Side-chain changes at the interface of a minibinder and a bacterial four-helix bundle

The target is a bacterial four-helix bundle protein, and the sequence used here may represent a single domain of it. The binding site lies mainly along two helices, where aromatic and small nonpolar side chains sit among charged ones, many of them arginines.

Target sequence: MRDYRKLEVWRLGRELAVLCYRLTDSFPREEQFGLISQIRRAAVSIPANTAEGAGRDSAGEFLRFLRISLGSLNETETLFMIASDLEMIPSEEMIGFEDRARDLGVRLRNLALKVESDLTSKATVSTT

The starting design is an 87-residue minibinder: GKERLRGIVEIVRIAIERMELEEDVRWGLNKIYRFLKRRADDDDSDDDDEAVRSLQRLALELLEHQYRKSGDPRIKRLIERIRRLLQ

Here is the predicted structure of the unmutated complex.
């Protein structure tokens, strides 16, 4: 469990959240309480929920928070796709966001699989 | 260790309560504050782990974002205090 806490997901989650605040600065002001707010809140929730889960004593709770973080990542991606369809973000910046979101998503999913595997292995050992 | 974390928690609290912030910056800082405050109050927690350091830095970066928009010198002073604590 503690070795997981030194992974790149912390840095990548933080960097993606900051990127989302910067990219939404150029969105139309009409979106201040719409897409801007929704994106920024979803993006901050990714590293915040990952950190919350890592602070729990239970692999099951960690896995639960990782799945919440993945949900927030999906929401962030979906909202940026909408912003892109509405031509609020240049193609080059959208590609940069997608590359970072994909990298983070792979790492969060792999972490969740590792935690789930450890949880399952512990349960199997207990029944034997 | 804990002195650094507690110092940063206090600065983030001051920013949330006293500064003029965009609503989403205040929301983001408050989300981070709740996590950091819990870790600061937990005497058994390790405050050198990457999760804590990453969210301390995220709080700093959200304040830097706000400062770039507002130019508020009070926010700049809070940023400088956090930077010194993170050194």
């Amino acid at each position: 469990m503690r070795d997981y806490r030194k992974l790149e997901v912390w840095r990548l989650g933080r960097e993606l959240a900051v990127l989302c605040y910067r990219l939404t600065d150029s969105f139309p002001r009409e979106e201040q309480f719409g897409l801007i707010s929704q994106i920024r809140r979803a993006a901050v929730s990714i590293p915040a929920n990952t950190a919350e889960g890592a602070g729990r004593d239970s692999a099951g709770e960690f896995l639960r928070f990782l799945r919440i973080s993945l949900g927030s990542l999906n929401e962030t991606e979906t909202l940026f796709m909408i912003a892109s369809d509405l031509e609020m973000i240049p193609s080059e910046e959208m590609i940069g966001f997608e590359d970072r979101a994909r990298d983070l998503g792979v790492r969060l999913r792999n972490l969740a699989l590792k935690v789930e595997s450890d949880l399952t292995s512990k349960a199997t050992v207990s029944t034997t | 260790g804990k002195e650094r974390l507690r110092g940063i928690v206090e600065i983030v609290r001051i920013a949330i309560e006293r500064m003029e912030l965009e609503e989403d910056v205040r929301w983001g800082l408050n989300k981070i504050y709740r996590f950091l405050k819990r870790r600061a109050d937990d005497d058994d927690s390790d405050d050198d782990d990457e999760a804590v350091r990453s969210l301390q830095r995220l709080a700093l970066e959200l304040l830097e974002h706000q400062y770039r928009k507002s130019g508020d010198p009070r926010i700049k002073r809070l940023i400088e205090r956090i930077r010194r604590l993170l050194q």

Every structure and outcome described here is a prediction, and none rests on a binding measurement. The binder meets the site through its second and third helices and the loop preceding the second. Each variant changes binder residues in the best design so far, called the baseline, and is compared with it.

The first variant is Trp27Thr, in the second helix, where the tryptophan lies against target Arg41 and Val44. The modelled interface deteriorates sharply, and the binder can no longer be placed reliably. Threonine is probably too small to replace the broad indole ring across these two side chains. The baseline keeps Trp27.

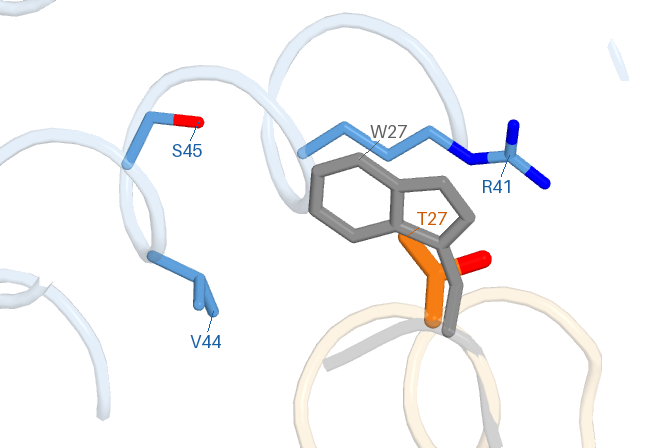
Trp27Thr is overlaid on the baseline pose, with the old side chain in gray, the new one in orange and target Arg41, Val44 and Ser45 in blue. In every panel, a dashed line is a polar contact in that particular model; the text goes by what most predictions agree on, which may be fewer bonds.

Glu61Gln alters a third-helix glutamate that forms a salt bridge with target Arg14 and touches target Val18. Predicted binding is essentially unchanged, and the baseline stands. Glutamine touches both residues and hydrogen-bonds to the arginine, suggesting that a neutral polar partner can substitute for the charge pair.

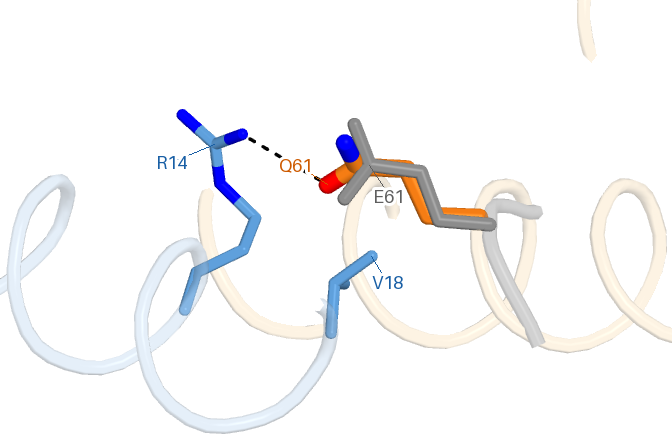
Glu61Gln is shown with target Arg14 and Val18.

In Glu23Asp + His65Phe, the original second-helix glutamate forms a salt bridge with target Arg41, while the third-helix histidine rests on target Tyr21. The variant is a better predicted binder, and both changes enter the baseline. Phe65 spreads across target Tyr21, Arg22, Asp25 and Arg40, whereas Asp23 only grazes target Phe33 and Arg41, and binder Asp24 loses its hydrogen bond to target Gln32. The wider packing of the phenyl ring is a plausible source of the gain, although the two changes are not separated.

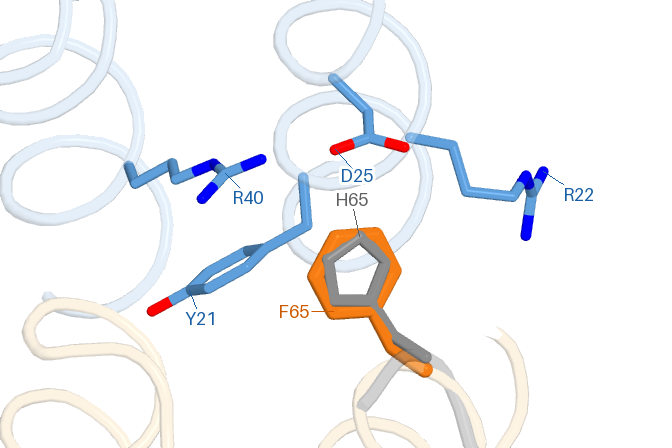
His65Phe is shown with target Tyr21, Arg22, Asp25 and Arg40.

Leu55Lys + Leu62Ile replaces two third-helix leucines, the first touching target Pro47, Ala48 and Ala51 and the second target Tyr21. This is expected to be a much weaker binder, and it is set aside. No dependable bound arrangement emerges. Burying a lysine charge against a nonpolar patch is likely to be costly, but the branching of isoleucine near the backbone may also contribute.

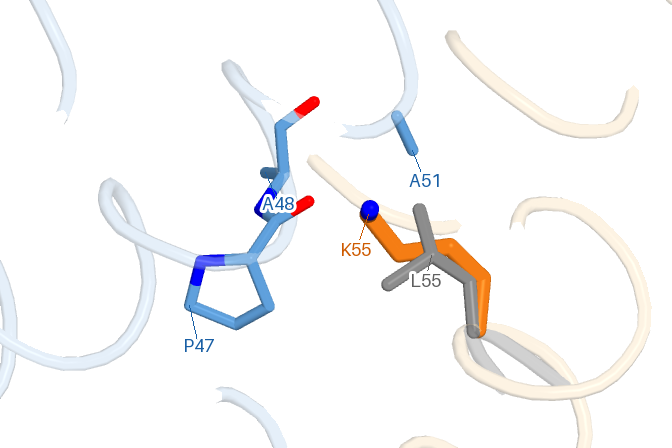
Leu55Lys is overlaid on the baseline pose beside target Pro47, Ala48 and Ala51.

Arg38Leu + Glu50Ile involves a second-helix arginine paired with target Glu52 and a third-helix glutamate lying against target Trp10. The modelled interface holds level, and neither change is kept. Leu38 makes no lasting contact, while Ile50 reaches target Tyr4, Arg5 and Trp10. The added packing may offset the lost salt bridge, or both may matter little.

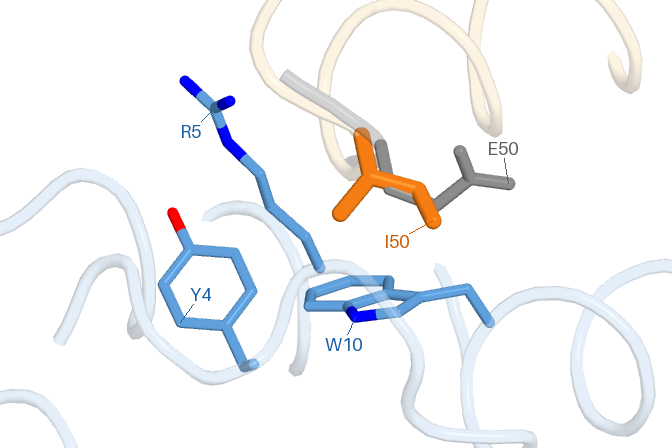
Glu50Ile is shown with target Tyr4, Arg5 and Trp10.

Ala51Val enlarges a third-helix residue that touches Trp10 and Ala51 of the target. The variant is a comparable predicted binder, so alanine stays. Valine retains both partners, but binder Leu55 loses contact with target Pro47 and Ala48. The extra volume seems to be accommodated at some cost to neighbouring packing.

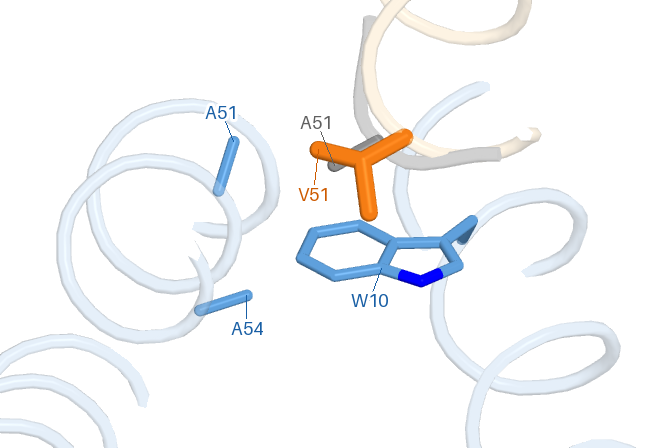
Binder Ala51Val is shown with target Trp10, Ala51 and Ala54.

Phe35Ser removes a second-helix ring that covers target Ala51 and Glu52. Expected binding stays about the same, as does the baseline. Serine hydrogen-bonds to target Glu52, and further hydrogen bonds link binder Lys31 to target Asn49 and binder Arg39 to the backbone of target Ala51. Binder Leu55 loses target Pro47. Polar contacts appear able to compensate for the ring here.

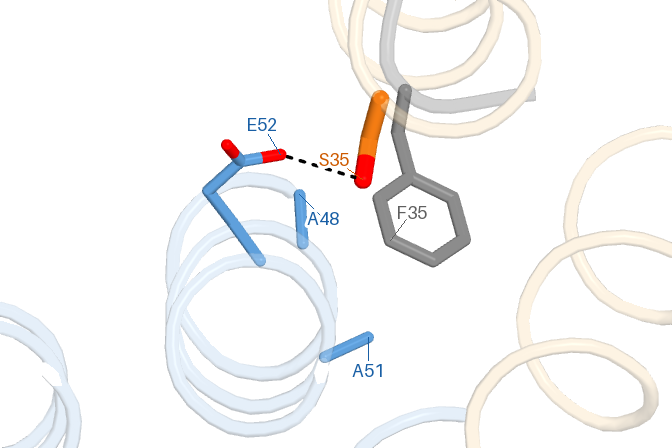
Phe35Ser is shown with target Ala48, Ala51 and Glu52.

Ala51Leu returns to the binder alanine beside target Trp10 and Ala51. The modelled interface deteriorates, and the change is dropped. Leucine touches the same two residues, but binder Phe35 parts from target Glu52 and binder Leu55 from target Ala48. Since valine is tolerated, the longer leucine probably exceeds the available space and displaces its neighbours.

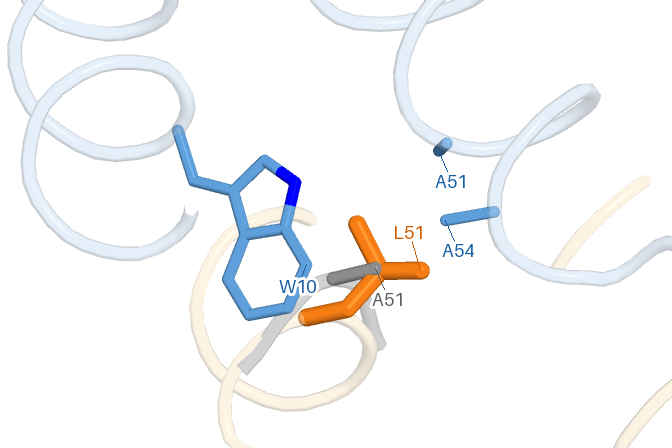
Binder Ala51Leu is shown with target Trp10, Ala51 and Ala54.

In Glu22Gln + Glu50Pro, the loop glutamate at position 22 pairs with target Arg40 while lying near the like charge of target Asp25, and Glu50 touches target Trp10. The variant is neither a better nor a poorer predicted binder and is not adopted. Gln22 hydrogen-bonds to target Arg40, and Pro50 meets target Arg5 and Trp10. Relief of repulsion may balance the loss of the salt bridge.

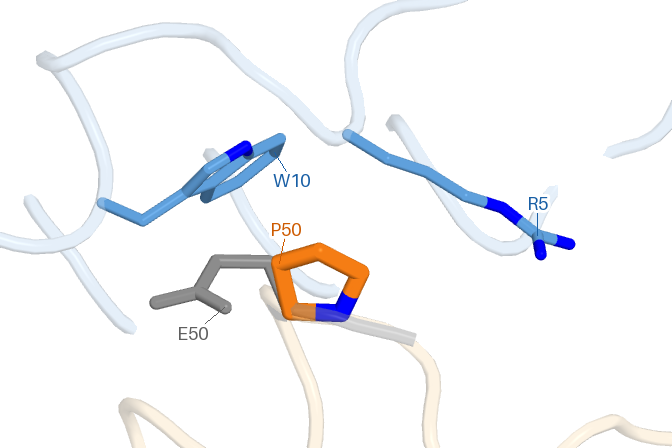
Glu50Pro is shown with target Arg5 and Trp10.

Phe65Arg exchanges the ring that spans target Tyr21, Arg22, Asp25 and Arg40. The result is a poorer predicted binder, and phenylalanine remains. Arginine touches target Tyr21, hydrogen-bonds to its backbone and pairs with target Asp25, but it also approaches the positive charge of target Arg40, which loses its salt bridge to binder Glu22. A neutral ring seems to suit this surface of mixed charge better than a cation does.

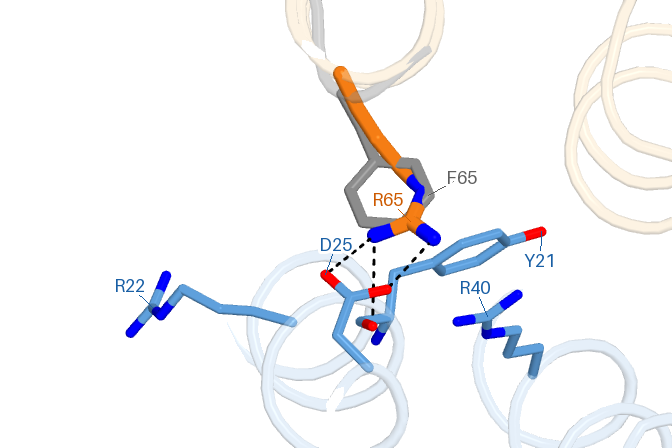
Phe65Arg is shown with target Tyr21, Arg22, Asp25 and Arg40.

Arg39Lys + Glu61His changes a second-helix arginine that just brushes target Gly55, together with the glutamate contacting target Arg14 and Val18. The modelled interface is about as good as before, leaving the baseline in place. Lys39 is equally peripheral, and His61 keeps both partners without the salt bridge. Binder Ser54 gains a hydrogen bond to target Arg14, which may help make the charge at position 61 dispensable.

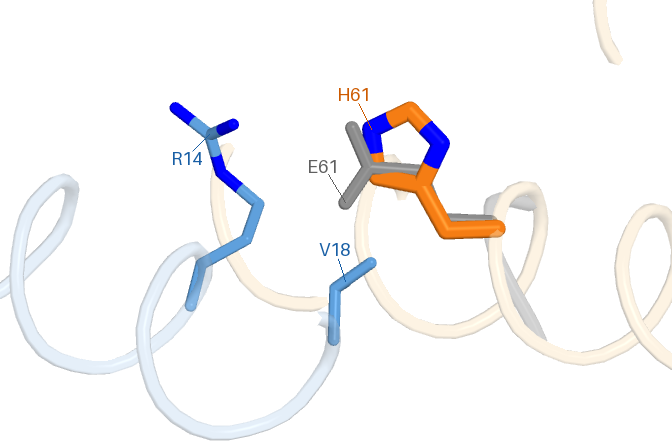
Glu61His is shown with target Arg14 and Val18.

Glu22Met acts alone on the loop glutamate that pairs with target Arg40 close to target Asp25. The modelled interface improves, and Met22 joins the baseline. Methionine has no persistent target contact, but binder Asp24 regains its hydrogen bond to target Gln32, and binder Lys69 no longer sits near target Arg40. Reduced repulsion and a local rearrangement may explain the gain. Charge removal is an incomplete account, however, because glutamine here, in combination with Pro50, brings no benefit.

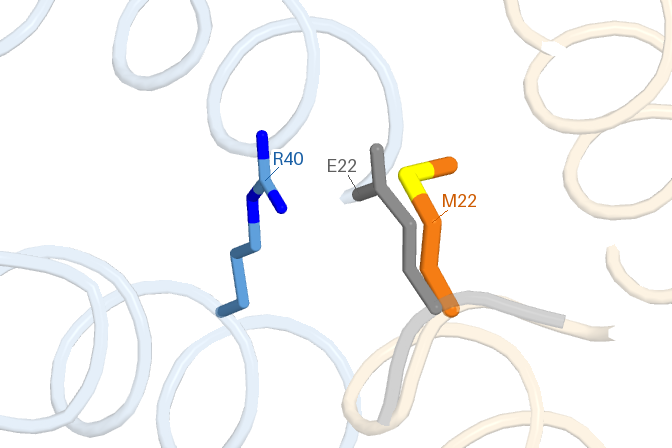
Glu22Met is shown with target Arg40.

Ser54Val + Arg57Glu falls in the third helix, where the serine touches target Trp10 and hydrogen-bonds to its backbone, and the arginine lies along target Arg14. The variant is expected to be a weaker binder and is discarded. Val54 contacts target Trp10 and Arg14, and Glu57 forms a salt bridge with the latter. Valine has no hydroxyl, so the missing hydrogen bond may outweigh the new charge pair, though either change could be responsible.

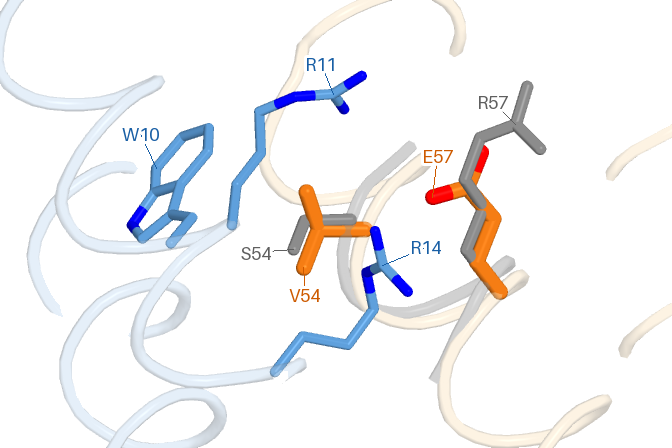
Ser54Val + Arg57Glu is shown with target Trp10, Arg11 and Arg14.

Leu55Gln + Lys69Arg replaces the leucine over target Pro47, Ala48 and Ala51 and a third-helix lysine paired with target Asp25. A poorer predicted binder results, and neither change is carried forward. Arg69 preserves the salt bridge, while Gln55 hydrogen-bonds to the backbone of target Pro47 but packs only against target Ala51. Thinner coverage of the nonpolar patch is a likely contributor.

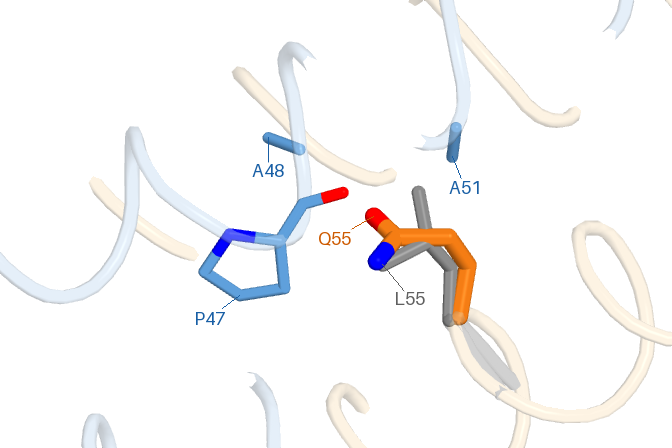
Leu55Gln is shown with target Pro47, Ala48 and Ala51.

Leu55Met changes only that leucine, on the same three target residues. The modelled interface deteriorates, so leucine is retained. Methionine keeps all three partners, and its own contacts do not explain the decline. Elsewhere, binder Glu50 and Glu61 lose packing against target Leu7 and Arg14, respectively, and binder Arg38 nears target Arg56. The branched shape of leucine may seat the helix better than a flexible chain does.

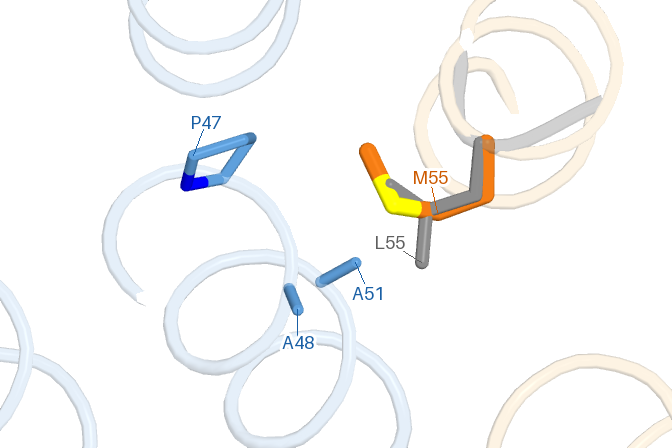
Leu55Met is shown with target Pro47, Ala48 and Ala51.

Arg34Glu + Ser54Val alters a second-helix arginine with no regular target contact and the serine bonded to the backbone of target Trp10. Weaker binding is predicted, and the baseline is unchanged. Glu34 also stays clear of the target, and Val54 again touches target Trp10 and Arg14 without the hydrogen bond. Two declines sharing Ser54Val suggest that the serine matters, although that change is never made alone.

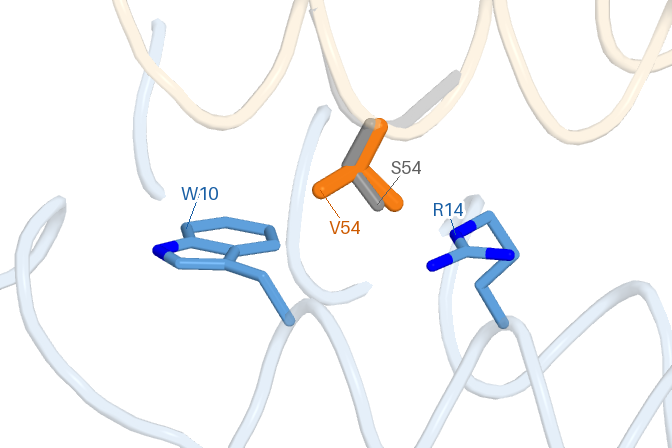
Ser54Val is shown with target Trp10 and Arg14.

Gly28Ile adds a side chain in the second helix, where glycine lightly contacts target Tyr21 and Val44. The variant is a far poorer predicted binder, with no trustworthy placement on the target, and glycine stays. The helix probably passes so close to the target here that isoleucine cannot fit.

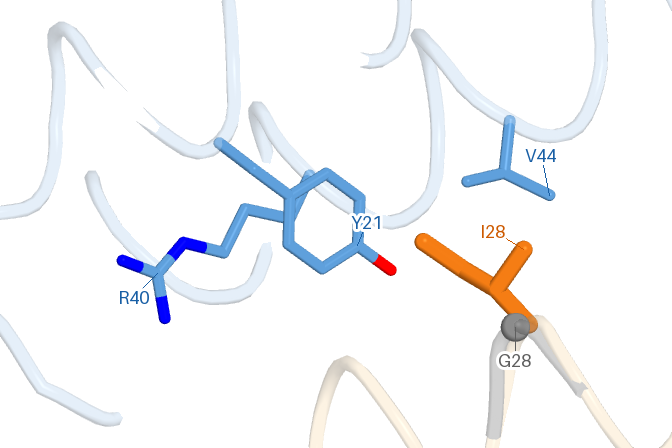
Gly28Ile is overlaid on the baseline pose beside target Tyr21, Arg40 and Val44.

Ala51Pro + Arg68Glu changes the alanine beside target Trp10 and Ala51 and a third-helix arginine near the like charge of target Arg22. Predicted binding is much the same, and the pair is not adopted. Pro51 keeps both contacts and adds target Ala54, while Glu68 forms a salt bridge with target Arg22. Proline seems compact enough to fit, and the charge pair may be worth little in competition with water, although opposing effects cannot be excluded.

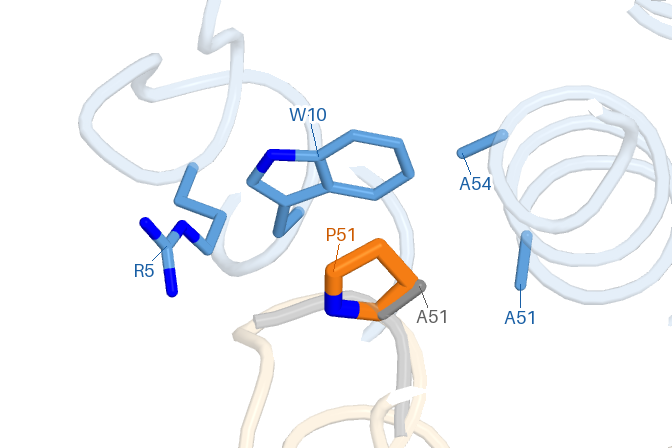
Binder Ala51Pro is shown with target Arg5, Trp10, Ala51 and Ala54.

The best design overall carries Glu23Asp + His65Phe + Glu22Met. It is a better predicted binder than the starting design, and its interface is modelled with confidence.

Final sequence: GKERLRGIVEIVRIAIERMELMDDVRWGLNKIYRFLKRRADDDDSDDDDEAVRSLQRLALELLEFQYRKSGDPRIKRLIERIRRLLQ

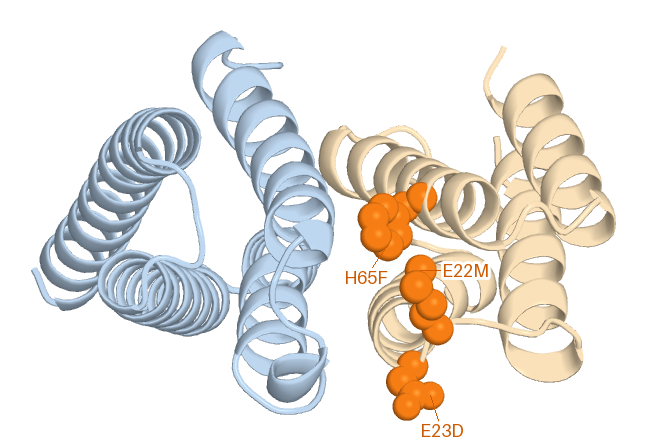
The final complex is shown with the target in pale blue, the binder in pale orange and the side chains of Glu22Met, Glu23Asp and His65Phe as orange spheres.

Against this target, the predictions favor a closely fitted, largely nonpolar core. On the binder, that means a large aromatic at position 27 over target Arg41 and Val44, glycine at 28, leucine at 55 on target Pro47, Ala48 and Ala51, and a compact residue at 51. They also favor phenylalanine over arginine at 65, beside target Tyr21, methionine over glutamate at 22, and probably serine at 54 for its bond to the backbone of target Trp10. Binder Asp24 links target Tyr21, Gln32, Ser37, Arg40 and Arg41, but is never varied.

Binder positions 35 and 61 accept polar alternatives, and 38, 39, 50 and 68 tolerate the paired changes tried. The predictions argue against threonine at 27, bulk at 28, leucine at 51 and even a conservative methionine at 55. They also give little reason to pursue extra salt bridges, since no variant that gains one improves the modelled interface.